Engineer: What is the target, and where is the site?

Analyst: It is an Hpt domain-containing protein from Hypnocyclicus thermotrophus, possibly just one domain of it. The site spans a helical face, adjoining loops and the N-terminal segment. Every structure and binding outcome here is computed, not measured.

Engineer: The target sequence is: MVIIMTNEELKKIFLENNNKILNNLDKNNDNYRQAIHKLCSIAMCFDDDIVIDLSIEIAENKENKKLVKEKLDNLNNYIQINYKNY

The starting design, a 91-residue minibinder, is: DEEVEKLIEKLKKRALEILENIPEDYDDESLAAAEKGIKEMIKQLKELIKILEKVLKKHPGNEKAKELIEFLKELIKRKEHVLDRLKKRNQ

Structure prediction before any mutation:
């Protein structure tokens, strides 16, 4: 049986990493690149095509800060709605 | 035993770090780099399971070790499923 508290921690680290990306949009620094680098790895733990595909699209377009913000806001909203019990 | 519980909590924190820990040589910007990173994470998660199994042999009734092992196995299953999808996209 999967531990519910551990799934909650997975959601937390994903959302915290997403916030790091959002907080560093105006910067092309190591924090931004590291958070983008982690994005797909953490997203794959959800085994959800929408989460994975959005994360890949964001990572592939990391230089387009407007697209990253738009897609990441959508991803965060999707997680809050569809993984509420995590 | 408090020492065992502290060890298991440390191993749980290590598991969460593995999920965030991306090999320095890789960039998740491409599907090929993502595939290689997933394989490395699966390897690290399997090694952590081996450590937990040794803990469980010494403490066979420890439910927290059992639960963590099952969670890590589920994470590996999810990553293997994604790995299969990435292989299909690269074809």
């Amino acid at each position: 049986m999967v531990i519910i508290m551990t799934n909650e921690e997975l959601k937390k680290i994903f959302l915290e990493n997403n916030n790091k990306i959002l907080n560093n949009l105006d910067k092309n620094n190591d924090n931004y690149r590291q958070a983008i680098h982690k994005l797909c790895s953490i997203a794959m733990c959800f085994d959800d095509d929408i989460v994975i595909d959005l994360s890949i699209e964001i990572a592939e377009n990391k230089e387009n800060k407007k697209l990253v913000k738009e897609k990441l806001d959508n991803l965060n909203n999707y997680i809050q709605i569809n993984y509420k019990n995590y | 035993d408090e020492e065992v519980e502290k060890l298991i909590e440390k191993l749980k924190k290590r598991a969460l770090e593995i999920l965030e820990n991306i090999p320095e040589d890789y960039d998740d910007e491409s599907l090929a780099a993502a595939e290689k990173g997933i394989k490395e994470m699966i390897k690290q998660l399997k090694e952590l399971i081996k450590i937990l199994e040794k803990v469980l042999k010494k403490h066979p009734g420890n439910e927290k070790a059992k639960e963590l092992i099952e969670f890590l196995k589920e994470l590996i299953k999810r990553k293997e499923h994604v790995l299969d999808r990435l292989k299909k996209r690269n074809q």

Each variant mutates the parent, meaning the best binder so far. What is your estimate for isoleucine 22 to threonine, proline 23 to valine, glutamate 70 to proline and leucine 86 to isoleucine?

Analyst: Binding weakens, by this estimate. Neither design docks convincingly, so the comparison is uncertain. Positions 22 and 23 lie in a loop and the others in helix 3, which proline could disrupt. The start remains the parent.

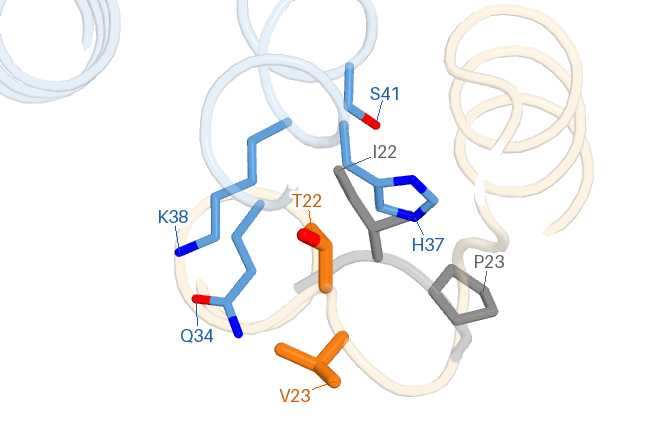
Isoleucine 22 to threonine and proline 23 to valine with target His37, Lys38 and Ser41; old side chains are gray, new ones orange and target residues blue. Here and below, any dashes link polar atoms that lie close in one sampled model; a bond that most other predictions lack is treated as absent in the text.

Engineer: Do isoleucine 22 to leucine, aspartate 28 to threonine, arginine 78 to phenylalanine and arginine 85 to tyrosine improve binding, or are they a liability?

Analyst: They are a predicted liability. Two loop residues change and helix 3 trades positive charges for aromatic rings, but without a dependable pose, contacts can't explain the result.

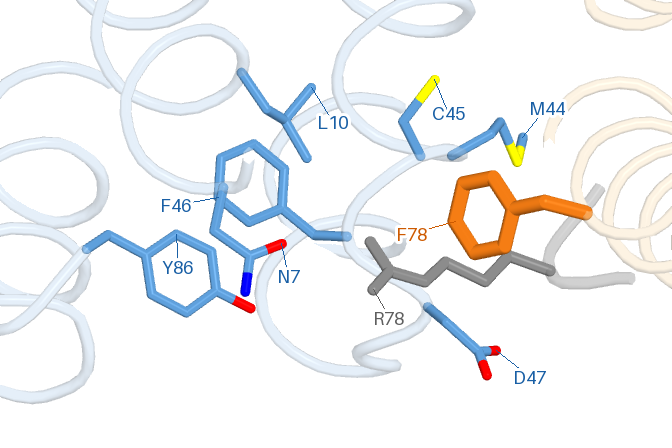
Arginine 78 to phenylalanine with target Asn7, Cys45, Asp47 and Tyr86.

Engineer: Is affinity gained or lost with leucine 19 to tryptophan, isoleucine 22 to leucine, glutamate 29 to alanine and alanine 34 to proline?

Analyst: It is predicted to be lost, with docking still unresolved. Added bulk in helix 1 or proline in helix 2 might strain the fold, but the loop mutations could matter too.

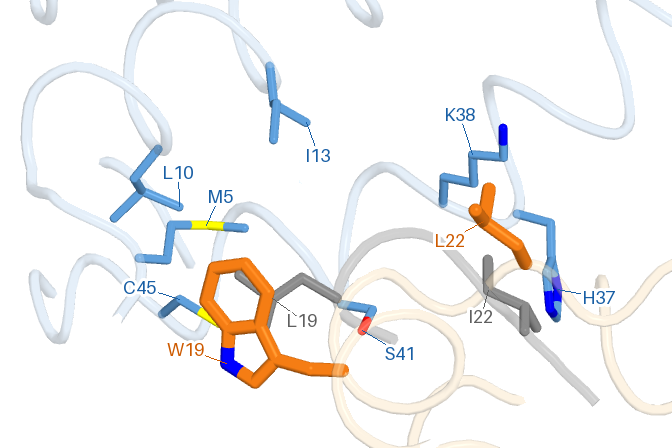
Leucine 19 to tryptophan and isoleucine 22 to leucine with target Met5, His37, Ser41 and Cys45.

Engineer: Do aspartate 28 to leucine, arginine 78 to leucine, valine 82 to methionine and arginine 89 to histidine weaken or strengthen the grip?

Analyst: They weaken the modelled grip. The loop and helix 3 lose charged side chains, but no trustworthy interface shows whether that is why.

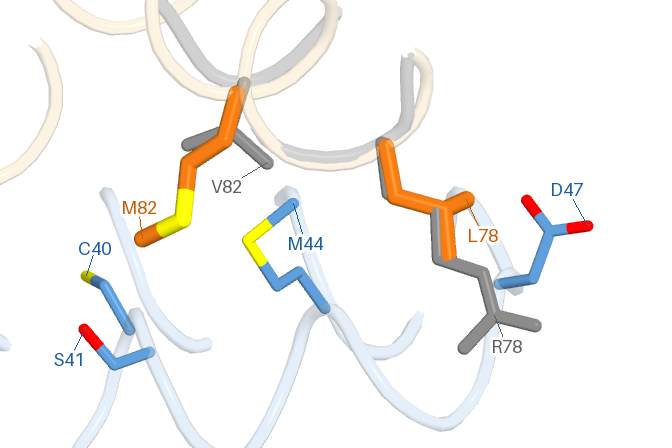
Arginine 78 to leucine and valine 82 to methionine with target Met44 and Asp47, the old binder overlaid on the new pose.

Engineer: Up, down or flat for phenylalanine 71 to tyrosine?

Analyst: Down, in the prediction. This adds just a hydroxyl on helix 3, and both poses are too uncertain to supply a reason.

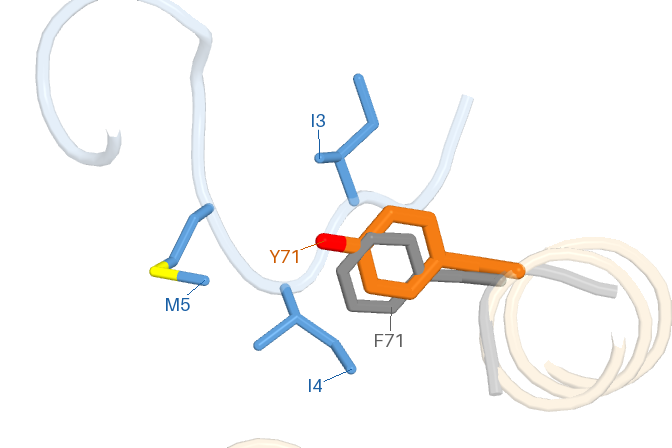
Phenylalanine 71 to tyrosine with target Ile3, Ile4 and Met5, the old binder overlaid on the new pose.

Engineer: What is the expected effect of leucine 75 to isoleucine?

Analyst: It is expected to enhance binding greatly. A credible pose appears, with Ile75 on helix 3 resting against target Cys45. Isoleucine branches closer to the backbone than leucine, which may suit that small, fairly nonpolar partner or adjust the binder's own packing. This becomes the parent.

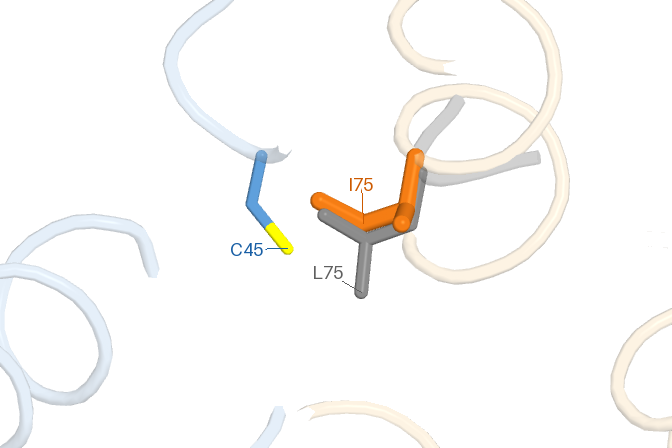
Leucine 75 to isoleucine with target Cys45.

Engineer: What is your estimate for aspartate 25 to proline with lysine 79 to arginine?

Analyst: Binding weakens sharply, by this estimate, and the pose becomes unreliable. In the parent, Lys79 on helix 3 hydrogen bonds to the backbone of target Ser41, while loop residue Asp25 has no lasting contact. Arginine's broader tip may fit poorly, or proline may distort the loop.

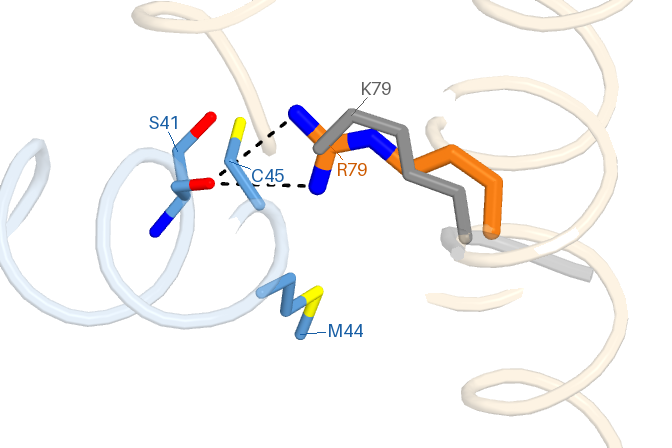
Lysine 79 to arginine with target Ser41, Met44 and Cys45.

Engineer: Are glutamate 9 to isoleucine, glutamate 29 to leucine, isoleucine 38 to threonine and histidine 81 to arginine an improvement or a liability?

Analyst: A large predicted liability, with no clear docking left. The parent's Glu9 makes no consistent contact, but Glu29 meets target Ala59, Ile38 meets target Met44, and His81 hydrogen bonds to target Asp47. Threonine may be too small and polar beside methionine, though its effect isn't isolated.

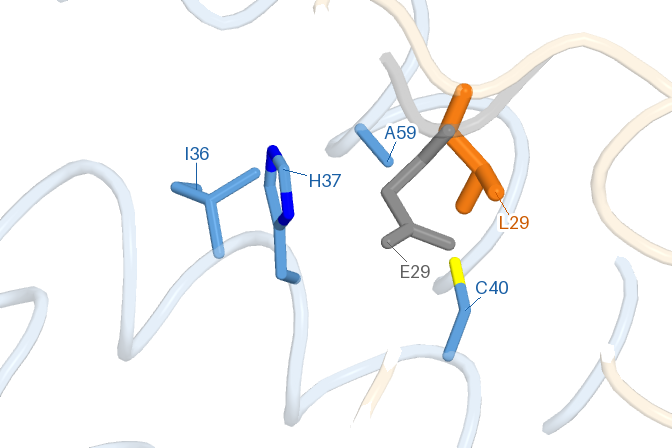
Glutamate 29 to leucine with target His37, Cys40 and Ala59.

Engineer: Is affinity gained or lost with glutamate 20 to aspartate, tyrosine 26 to glutamine, leucine 68 to methionine and histidine 81 to arginine?

Analyst: Much predicted affinity is lost, along with the defined pose. The parent's Glu20 on helix 1 lies against target Lys38 and Ile42, which shorter aspartate may struggle to reach. Leu68's contact with target Met5 and His81's bond are also at stake, while Tyr26 has no stable partner.

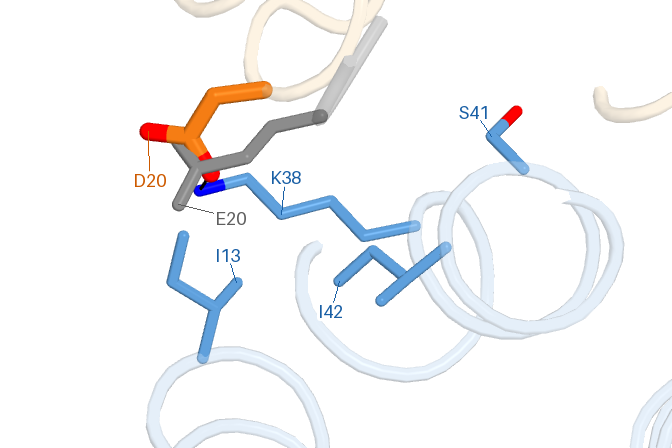
Glutamate 20 to aspartate with target Lys38, Ser41 and Ile42.

Engineer: Do just leucine 68 to glutamine and histidine 81 to arginine weaken or strengthen the grip?

Analyst: They greatly weaken the modelled grip, leaving placement uncertain. Both alter helix 3 contacts, making target Met5's partner polar and target Asp47's partner longer. Arg81 recurs in three setbacks on this parent, but never alone. The Ile75 design stays.

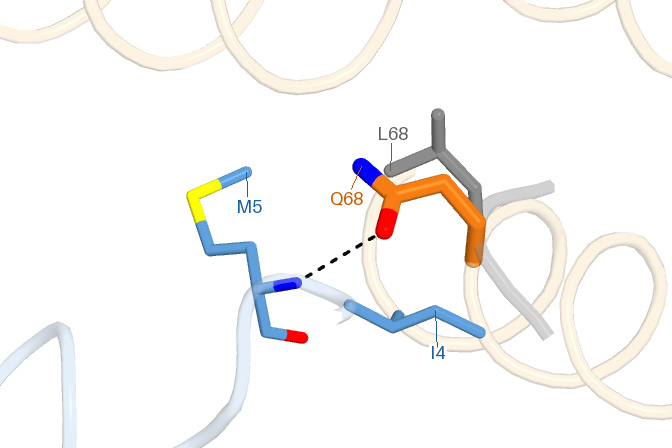
Leucine 68 to glutamine with target Ile4 and Met5.

Engineer: Up, down or flat for leucine 19 to isoleucine, isoleucine 22 to alanine, lysine 64 to leucine and leucine 68 to glutamine?

Analyst: Up, in the prediction. On helix 1, Leu19 only grazes the target, whereas Ile19 nestles against target Met5, Ile42 and Cys45, its backbone hydrogen bonding to Ser41. Ala22 gains contact with target His37. Position 64 shifts from target Val2 to Ile3 and Ile4, natural partners for leucine. Gln68 keeps target Met5, adds Ile4 and hydrogen bonds to Met5's backbone.

Elsewhere, binder Ile8 reaches target Ile3, and Lys12 and Tyr26 gain hydrogen bonds. Exposed backbone beside greasy side chains plausibly explains why the target's N-terminus takes both polar and nonpolar partners. All four mutations carry forward, sharing the credit.

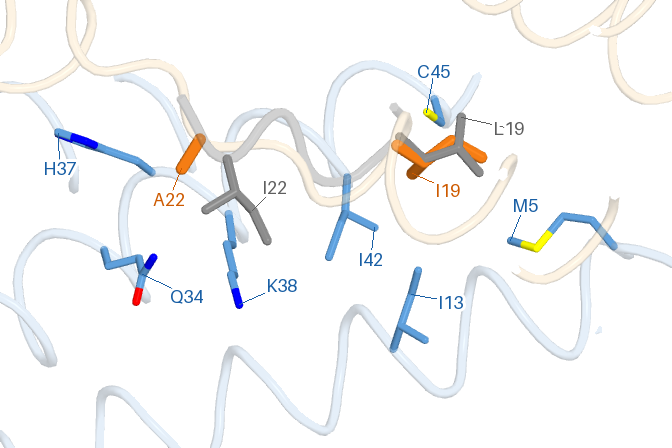
Leucine 19 to isoleucine and isoleucine 22 to alanine with target Met5, His37, Ile42 and Cys45.

Engineer: What is the expected effect of leucine 16 to tyrosine?

Analyst: It is expected to diminish binding. Tyr16 on helix 1 keeps leucine's contacts with target Met5 and Ile13 and adds a hydrogen bond to target Glu9. However, binder Tyr26 loses its backbone bond to target His37. The larger ring may nudge the binder out of position, so Leu16 stays.

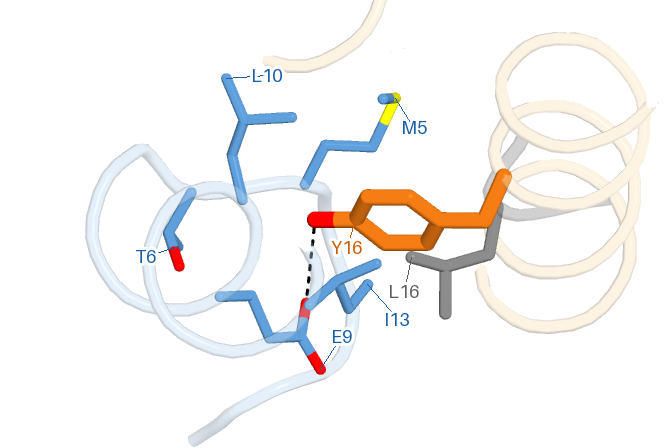
Leucine 16 to tyrosine with target Met5, Glu9 and Ile13.

Engineer: What is your estimate for lysine 12 to tryptophan, isoleucine 19 to methionine, phenylalanine 71 to isoleucine and arginine 78 to methionine?

Analyst: Binding weakens greatly, by this estimate, and no reliable pose survives. The parent's Lys12 forms a salt bridge with target Glu9, and Arg78 hydrogen bonds to the backbone of target Cys45. Their replacements can't reproduce those interactions. Ile19 and Phe71 both touch target Met5, so nonpolar packing may suffer too.

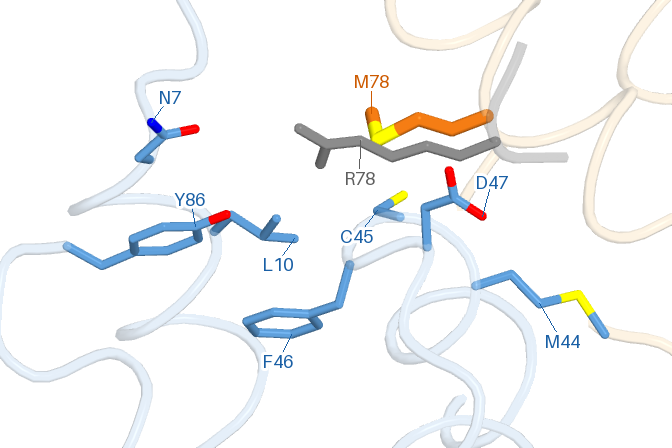
Arginine 78 to methionine with target Cys45, Phe46 and Asp47.

Engineer: Are leucine 16 to histidine, glutamate 29 to glycine, leucine 64 to tryptophan and phenylalanine 71 to isoleucine an improvement or a liability?

Analyst: A major predicted liability, and docking turns doubtful. Glycine removes Glu29's salt bridge with target Lys62, though also a possible repulsion from Glu63. The other mutations reshape side chains lining the target's N-terminal stretch, including Phe71, which spans target Met5, Thr6 and Asn7. No single cause can be separated.

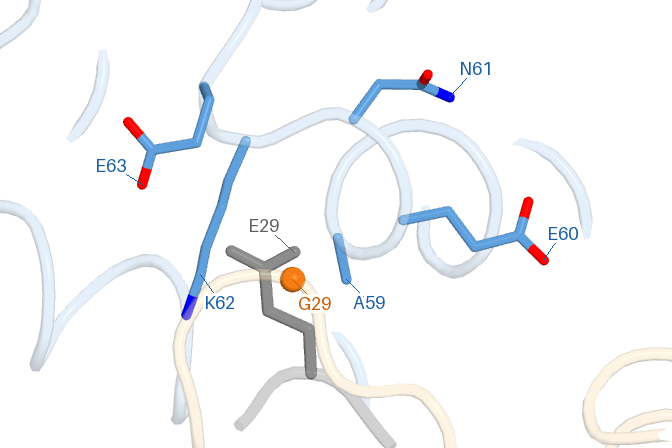
Glutamate 29 to glycine with target Ala59, Lys62 and Glu63.

Engineer: Is affinity gained or lost with glutamate 9 to isoleucine and proline 23 to tyrosine?

Analyst: It is predicted to be gained. Glu9 on helix 1 brushes target Ile3, and Ile9 lightly reaches target Met1 as well. Tyr23 in the loop skims target His37, where proline has no lasting contact. Binder Tyr26 loses its bond to His37 and Leu31 leaves target Ile56, so the contacts explain the gain poorly. Both mutations enter the parent.

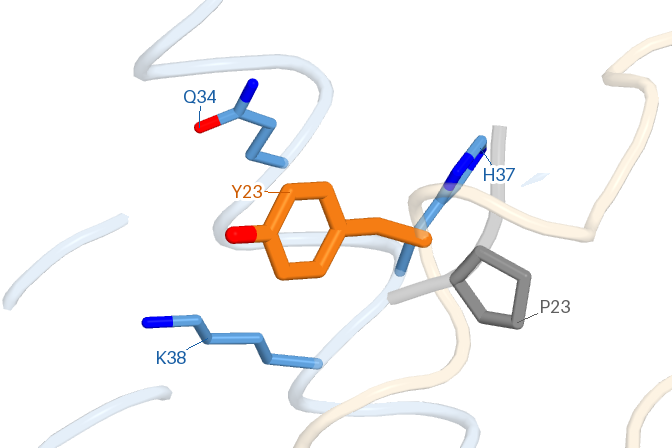
Proline 23 to tyrosine with target Gln34, His37 and Lys38.

Engineer: Do glutamate 5 to aspartate, isoleucine 8 to leucine, glutamate 29 to leucine and histidine 81 to arginine weaken or strengthen the grip?

Analyst: They strengthen the modelled grip. Positions 5 and 8 stay against target Ile3. Glu29 has no settled partner in this parent, whereas Leu29 tucks against target His37, Cys40 and Ala59. Arg81 replaces histidine's hydrogen bond to target Asp47 with a salt bridge, and binder Glu20 gains a backbone bond to target Ser41. All four are kept. Leu29 and Arg81 also appear in earlier setbacks, so their value may depend on the surrounding sequence.

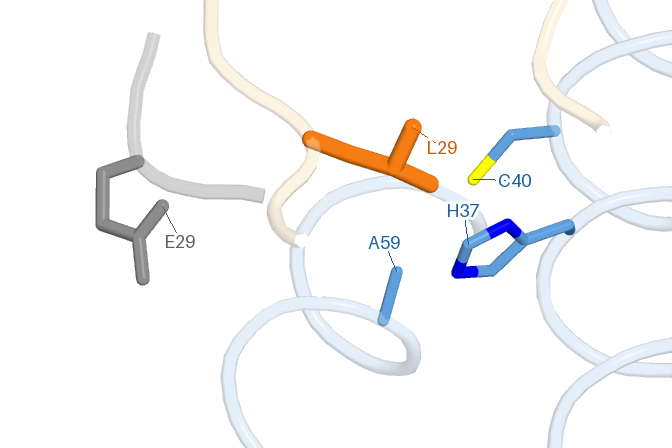
Glutamate 29 to leucine with target His37, Cys40 and Ala59, the old binder overlaid on the new pose.

Engineer: Up, down or flat for arginine 85 to lysine?

Analyst: Down, in the prediction. Arg85 on helix 3 bridges target Asp47 and Asp49, but lysine keeps only Asp49. Binder Glu20 loses its backbone bond, although Tyr23 and Lys79 gain contacts. Arginine's broad charged group probably spans the aspartates better, and it stays.

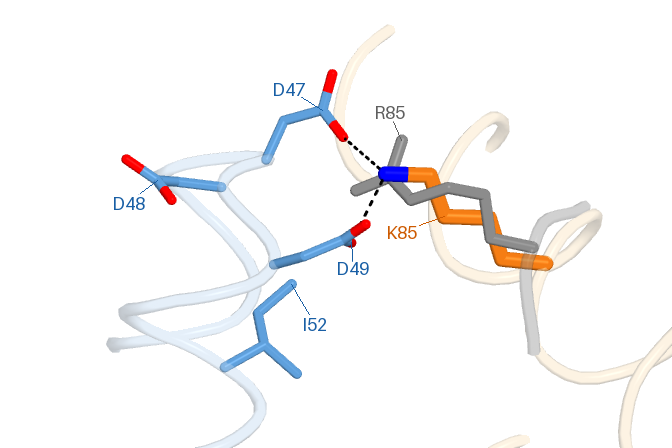
Arginine 85 to lysine with target Asp47, Asp49 and Ile52.

Engineer: What is the expected effect of aspartate 5 to valine, glutamate 20 to isoleucine, asparagine 21 to histidine and arginine 89 to asparagine?

Analyst: They are expected to diminish binding greatly. Val5 leaves target Ile3. Positions 20 and 21 lose their backbone bonds to target Ser41, and Ile20 trades target Lys38 and Ile42 for a faint touch on Met5. Asn89 hydrogen bonds to target Glu60, replacing arginine's salt bridges with Asp49 and Asp53. Binder Ile19 and Tyr23 also lose backbone bonds, suggesting the whole binder shifts. The parent stays.

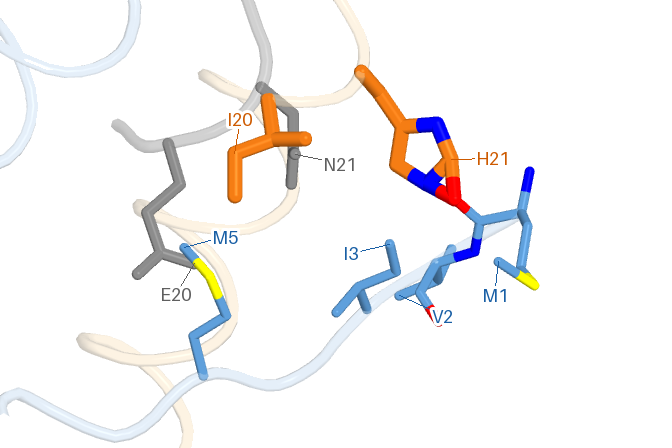
Glutamate 20 to isoleucine and asparagine 21 to histidine with target Ile3 and Met5, the old binder overlaid on the new pose.

Engineer: Which design is best overall?

Analyst: That parent, which has a confidently modelled interface and far better predicted binding than the start: DEEVDKLLIKLKKRALEIIENAYEDYDDLSLAAAEKGIKEMIKQLKELIKILEKVLKKHPGNELAKEQIEFLKEIIKRKERVLDRLKKRNQ

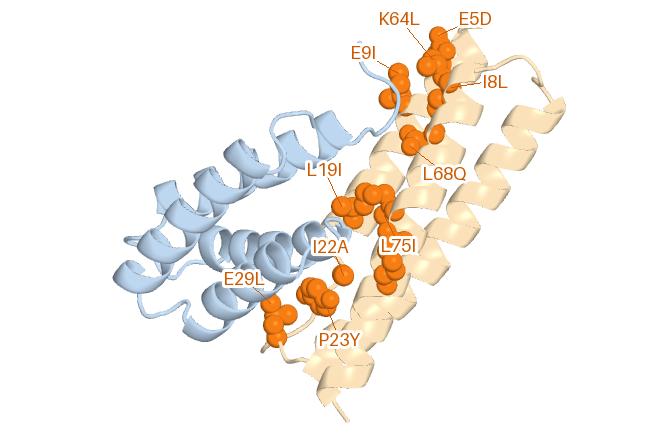
The final complex, with the target pale blue, the binder pale orange and side chains that differ from the start as orange spheres.

Engineer: What does this target want from a binder?

Analyst: The predictions favor aliphatic binder residues at 8, 9, 16, 19 and 64, plus Phe71, around the target's greasy N-terminal stretch. Lys12 and Gln68 hydrogen bond to its backbone, and Lys12 also pairs with target Glu9.

In the middle, they favor Ile75 against target Cys45, Ile38 against Met44 and Leu29 by Cys40 and Ala59. Binder residues 19 to 23 and 26 supply backbone bonds to target Ser41 or His37. Along helix 3, they favor Arg78 for hydrogen bonding and arginines at 81, 85 and 89 facing target Asp47, Asp49 and Asp53.

They disfavor tyrosine at 16, lysine at 85, and combinations that strip those charges or disturb the loop's backbone bonds. Isoleucine at 75 has the clearest individual support, while the other retained mutations are supported only in groups.